# Designing a minibinder against a TusA family sulfurtransferase

The target is a sulfurtransferase TusA family protein from a Deltaproteobacteria bacterium. Its site is largely helical, a nonpolar patch bordered by charged side chains.

Target sequence: MNPPDETLDLTGVPCPQNAARTLMLLARMDSGEVLELIIDDGEPISLVPESIEDEGHEILSQEQLPDGRWRLRVQVD

Starting binder, 83 residues: MSELKKAIRKAIEGEEHNEESIKEMMEVLKMALKLVEDKYHVLFLEEAVKSAGEILKEGNEKHFEKAIKVIKRYLKLLLDSLN

Co-folded model of the target and the binder:
Amino acid sequence: MNPPDETLDLTGVPCPQNAARTLMLLARMDSGEVLELIIDDGEPISLVPESIEDEGHEILSQEQLPDGRWRLRVQVD
Amino acid sequence: MSELKKAIRKAIEGEEHNEESIKEMMEVLKMALKLVEDKYHVLFLEEAVKSAGEILKEGNEKHFEKAIKVIKRYLKLLLDSLN
């Protein structure tokens, strides 16, 4: 698996701040680049993926880590 | 409140994607922070202001258009919530 072009660790960051940070970082990336994102279980994994897709980006994978957090890989539109 | 709505509409209608456009959007976001009491909006506005400042600090003009798109999408939602 190729390394991501950017990483963002949002552990402990609540909604909607986590979505805002994600969308603004994606806006600073070029089309086709990949962001690896860490978010908490619960409300973040319920809402952040929806915000990413609503903005037009593609979620390549969603993997739950052993500690319960989620790793997302997002391809920039 | 009517001044905030006017400022938001002007920012949404802008067509330029330069440093001045982001600065103008920051001013609108800061104005909204003074007037909006809804907690979800306040939290989003605080992050949007911070992120816009980071984009200006970087100065990479090819990313301004995407950042402006994100801010405009949010401003449209905010304007609708004020009506």

Initially, binder helices 3 and 4 cover target A20, L23, M24 and A27, with salt bridges to target R28, D30 and E55. All mutations are in the binder. Every structure and binding effect here is computed and would need confirming by experiment.

## Trial 1: A67->I

Is the A67->I variant a poorer binder than the starting design?

Prediction: No, an equivalent one. On helix 4, alanine grazes target M24 and A27. Isoleucine rests against both, but binder I71 loses M24, suggesting an even trade. Alanine stays.

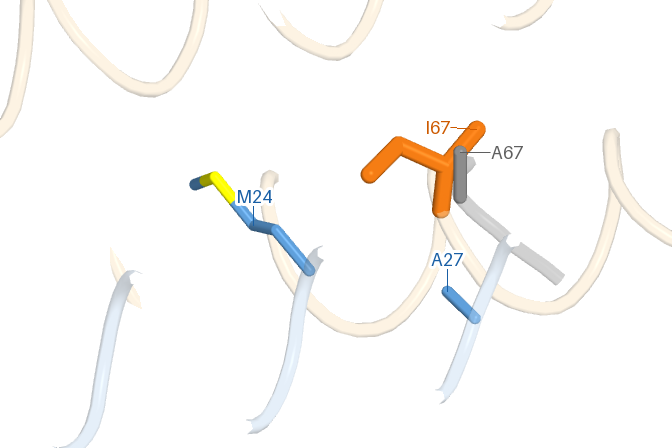
A67->I beside target M24 and A27, with the old side chain gray, the new orange and target residues blue. Throughout, dashed lines are the polar contacts of just the one model drawn; the text follows the consensus of the predictions, so the two can differ.

## Trial 2: H63->N

Will the target be bound less tightly after H63->N?

Prediction: Yes, less tightly. This helix 4 histidine lies against target R28 and hydrogen-bonds to target D30. The shorter asparagine may not manage both, though the variant cannot be placed reliably enough to tell.

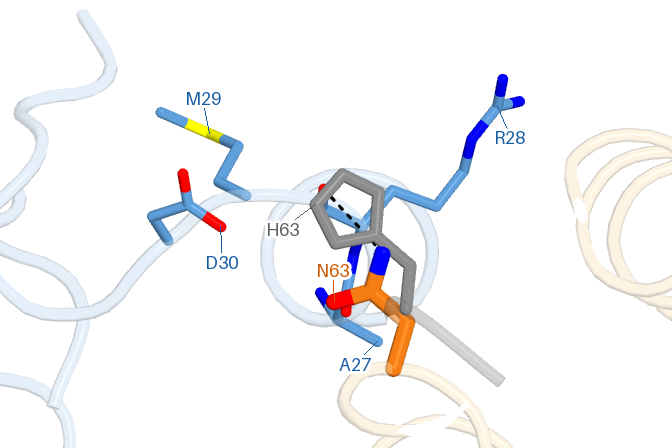
H63->N with target A27, R28, M29 and D30.

## Trial 3: I55->L

Would the I55->L variant bind better or worse than the running best?

Prediction: Neither; about the same. Isoleucine on helix 3 leans on target R28, whereas leucine finds no lasting partner, so that contact seems dispensable. Isoleucine stays.

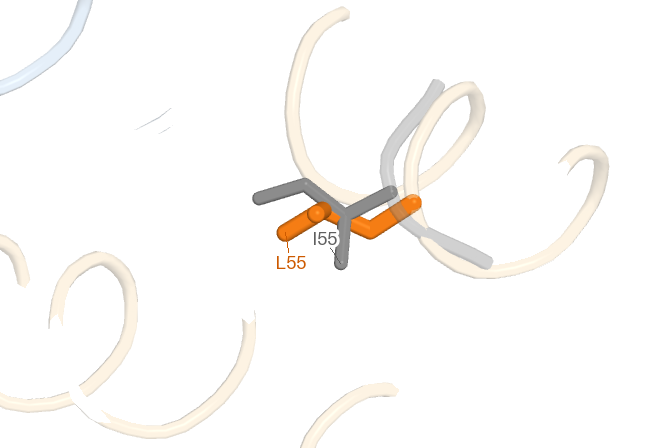
I55->L, with the old binder overlaid on the new pose.

## Trial 4: L77->K

Is the L77->K variant a poorer binder than the running best?

Prediction: No, a better one, and K77 is carried forward. Neither side chain steadily touches the target, but binder R73, a turn away on helix 4, gains a hydrogen bond to the backbone of target D54. The benefit may therefore be indirect.

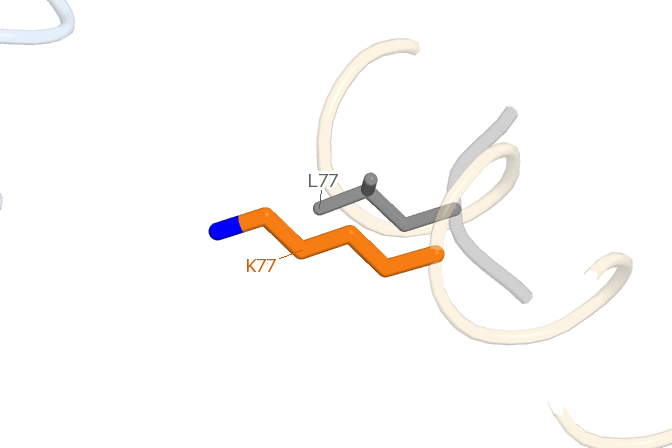
L77->K, with no target residue close enough to draw.

## Trial 5: R73->Y

Will the target be bound less tightly after R73->Y?

Prediction: Yes, less tightly. Arginine forms a salt bridge with target E55 besides its backbone hydrogen bond. Tyrosine exchanges both for packing against target L23, while binder L43, F44 and E47 lose contacts and Y40 and Y74 gain them. A positive charge probably suits this acidic edge better.

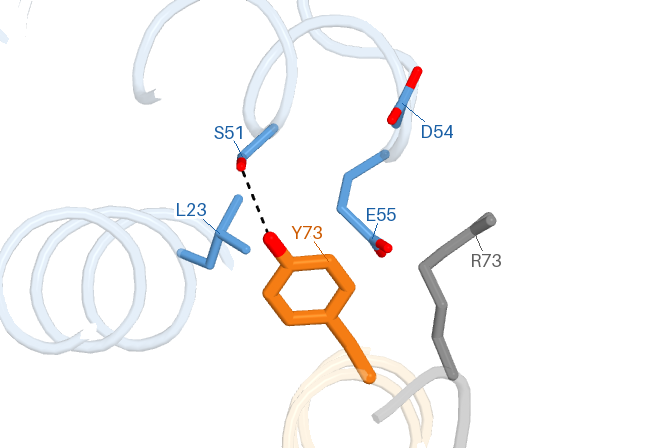
R73->Y with target L23, S51, D54 and E55.

## Trial 6: A52->P

Would the A52->P variant bind better or worse than the running best?

Prediction: Better, and P52 is kept. Alanine on helix 3 brushes target M24; proline makes no steady contact. Binder E47 gains target Q17 and binder K66 hydrogen-bonds to target S31, but contacts with target R21, L23 and M24 are lost. Proline usually strains a helix and might reshape this one, though the contacts leave the gain unexplained.

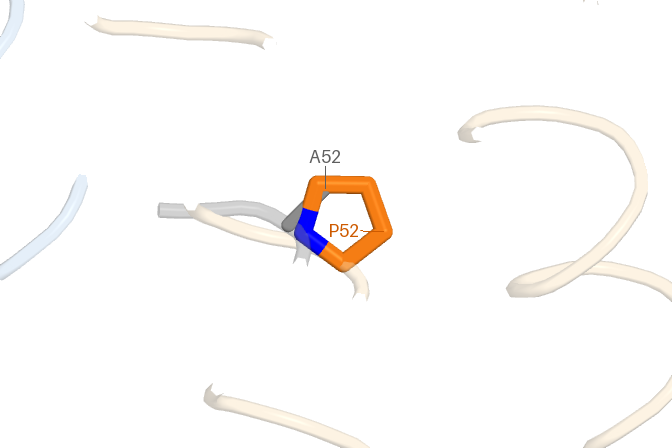
A close-up of A52->P.

## Trial 7: V70->I

Is the V70->I variant a poorer binder than the running best?

Prediction: Yes, a far poorer one. Valine on helix 4 sits against target M24. Isoleucine also reaches target L23, A27 and E55, but binder K66 loses its bond to target S31. The extra bulk may wedge apart a snug fit.

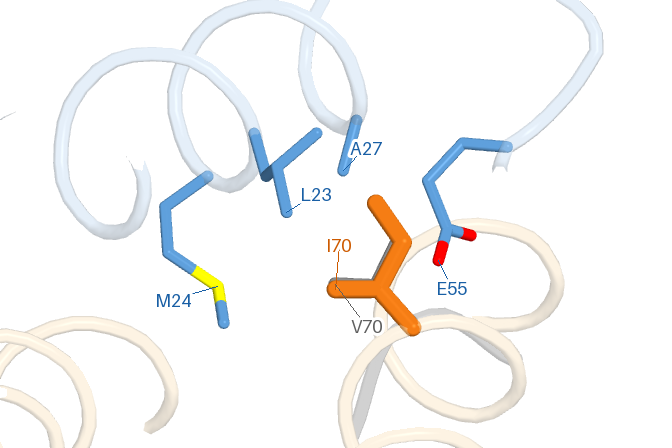
V70->I among target L23, M24, A27 and E55.

## Trial 8: K66->H

Will the target be bound less tightly after K66->H?

Prediction: Yes, much less tightly. From helix 4, lysine lies along target A27 and hydrogen-bonds to target S31 and the backbones of target M29 and D77. Histidine retains only A27 and M29, probably lacking the reach and charge to serve the rest.

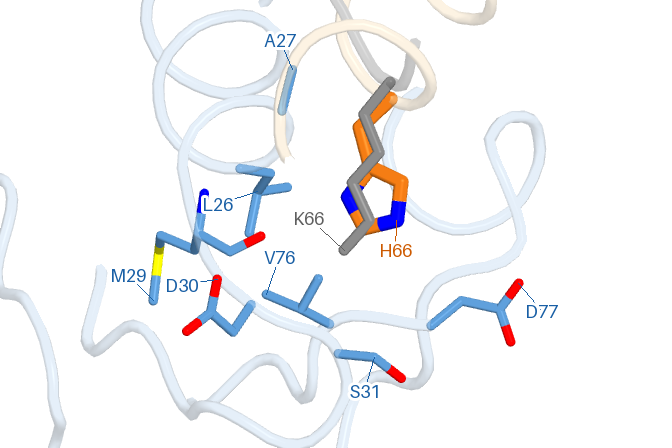
K66->H with target residues including A27, M29, S31 and D77.

## Trial 9: S51->N

Would the S51->N variant bind better or worse than the running best?

Prediction: Far worse. The binder's serine, on helix 3, nestles against target M24. A larger polar amide may fit poorly there, but the variant's placement is too uncertain to assign contacts.

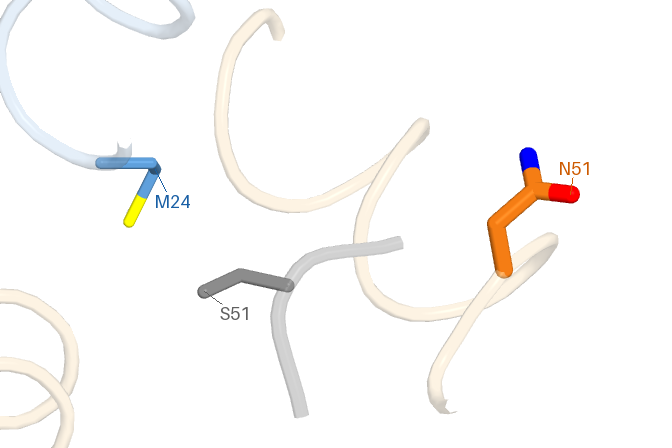
S51->N beside target M24, with the variant overlaid on the earlier pose.

## Trial 10: Y74->F

Is the Y74->F variant a poorer binder than the running best?

Prediction: Yes, much poorer. The mutation removes a hydroxyl on helix 4. Neither ring holds a steady target contact, and binder E58 even gains a salt bridge to target R28, so the contacts do not explain the drop.

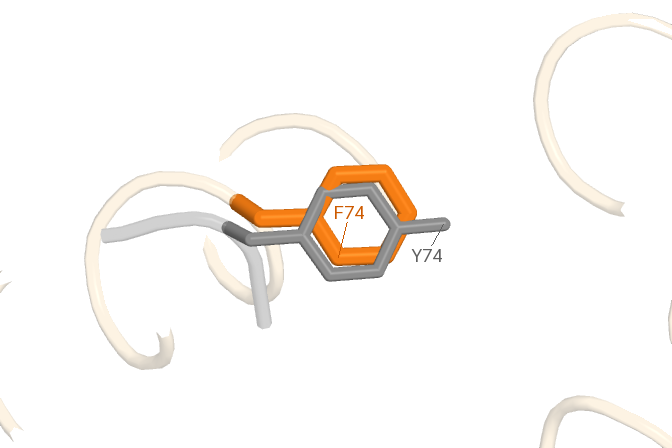
A close-up of Y74->F.

## Trial 11: F44->T

Will the target be bound less tightly after F44->T?

Prediction: Yes, far less tightly. Phenylalanine on helix 3 covers target P16 and A20, while threonine only skims P16. Neighbouring binder L43 and E47 lose packing too. New contacts from helix 4 apparently cannot replace the ring's broad nonpolar surface.

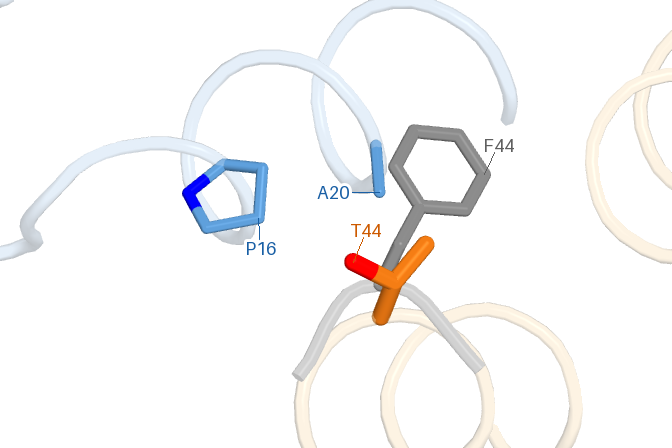
F44->T with target P16 and A20.

## Trial 12: E58->W

Would the E58->W variant bind better or worse than the running best?

Prediction: Much worse. Glutamate on helix 3 only just reaches target R28. Tryptophan presses against it, and binder E47 gains a salt bridge to target R21. Despite these additions, a negative charge may suit the arginine better than a bulky ring.

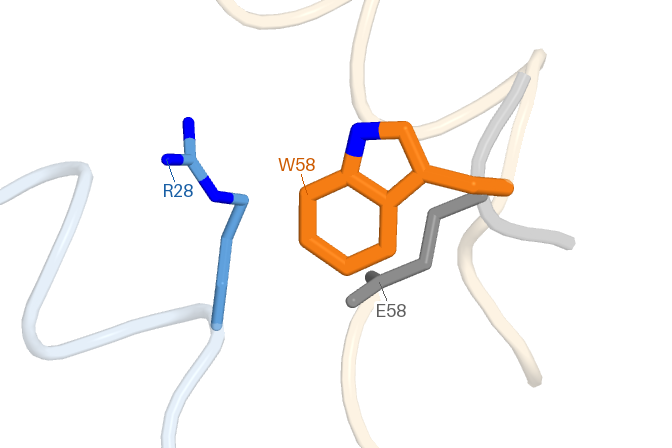
E58->W beside target R28.

## Trial 13: E46->M

Is the E46->M variant a poorer binder than the running best?

Prediction: No, a far better one, and M46 is carried forward. Neither residue steadily contacts the target from this helix 3 position. However, binder F44 now also covers target A19 and L23, and binder A48 meets target M24. The helix may settle more closely onto the nonpolar patch, outweighing lost contacts with target Q17, R28 and S31.

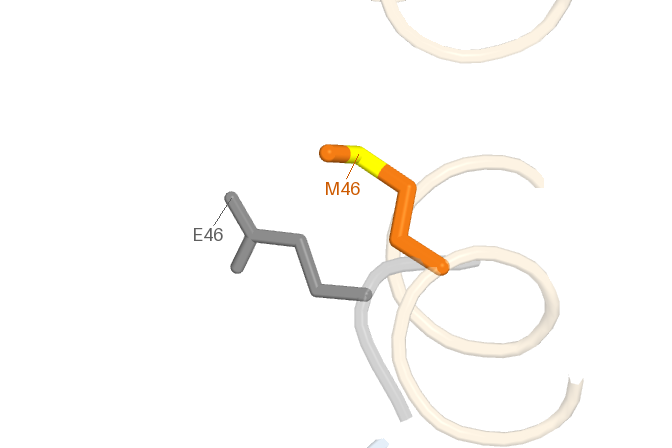
E46->M, with no target residue close enough to draw.

## Trial 14: S51->V

Will the target be bound less tightly after S51->V?

Prediction: Yes, much less tightly. Valine touches target M24 as serine does, but amid shifting contacts binder A48 loses M24 and binder E58 loses a salt bridge to target R28. Together with the asparagine result, this suggests there is room only for a small side chain.

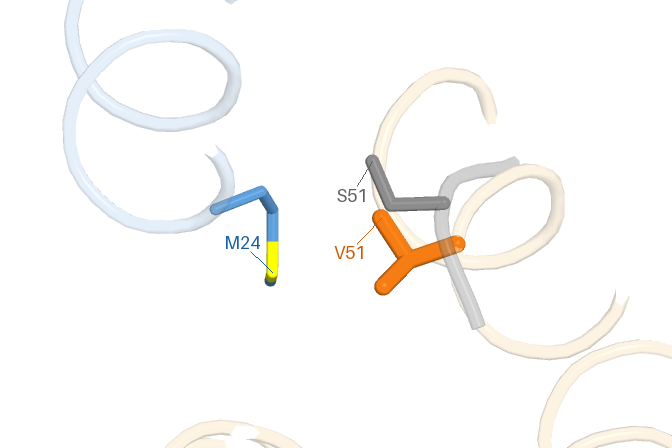
S51->V beside target M24.

## Trial 15: H41->F

Would the H41->F variant bind better or worse than the running best?

Prediction: Worse. Neither ring on helix 3 engages the target steadily. Farther away, binder H63 loses hydrogen bonds to target R28 and D30 while binder K66 picks up those partners, so an unfavourable shift in pose may be responsible.

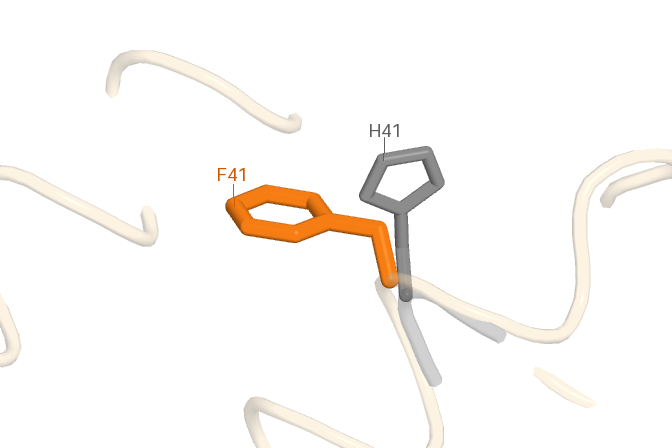
A close-up of H41->F.

## Trial 16: F44->G

Is the F44->G variant a poorer binder than the running best?

Prediction: Yes, far poorer. Phenylalanine now spans target P16, A19, A20 and L23. Glycine, with no side chain, merely grazes target Q17 and presumably leaves that surface poorly covered.

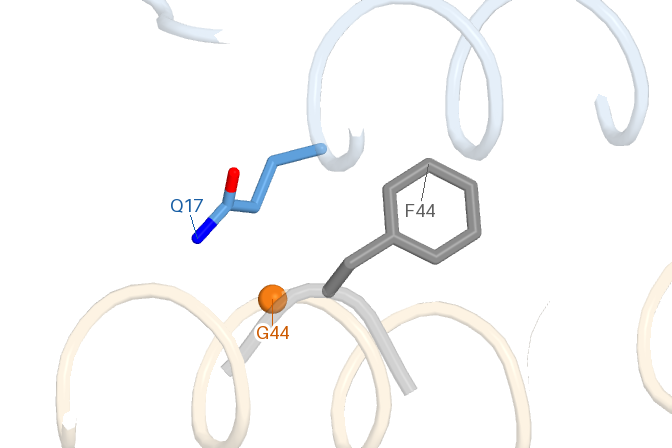
F44->G near target Q17, with the old binder overlaid on the new pose.

## Trial 17: F44->L

Will the target be bound less tightly after F44->L?

Prediction: Yes, less tightly. Leucine keeps target P16 and A20 but misses A19 and L23. The penalty is milder than with threonine or glycine, consistent with a need for nonpolar bulk.

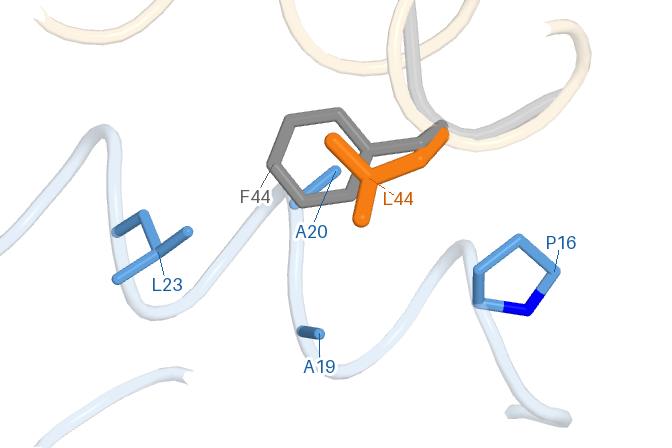
F44->L with target P16, A19, A20 and L23.

## The design with L77->K, A52->P and E46->M

The overall best carries these three mutations and is predicted to bind far better than the start, with a confidently modelled interface.

Final sequence: MSELKKAIRKAIEGEEHNEESIKEMMEVLKMALKLVEDKYHVLFLMEAVKSPGEILKEGNEKHFEKAIKVIKRYLKKLLDSLN

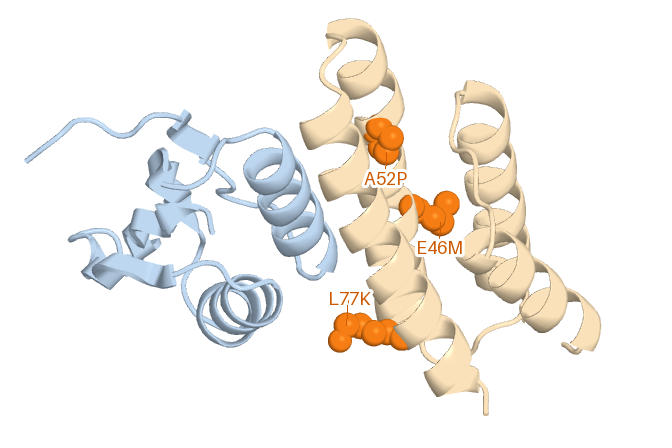
The final complex, with the target pale blue, the binder pale orange and the mutated side chains as orange spheres.

## What this target wants

The predictions favor a close fit over the nonpolar patch: a large aromatic at binder position 44, a small serine at 51 facing target M24, and valine at 70. Around it, they favor binder H63 and K66 hydrogen-bonding near the target's M29 and D30 loop, positive binder R73 opposite target E55, and negative binder E58 opposite target R28.

They also favor binder M46, P52 and K77, which appear to act indirectly, and retaining H41 and Y74. Binder positions 55 and 67 tolerate the nonpolar swaps tried. The changes to avoid, by these predictions, are shrinking 44, enlarging 51 or 70, and trading the binder's polar partnerships at the rim for aromatic packing.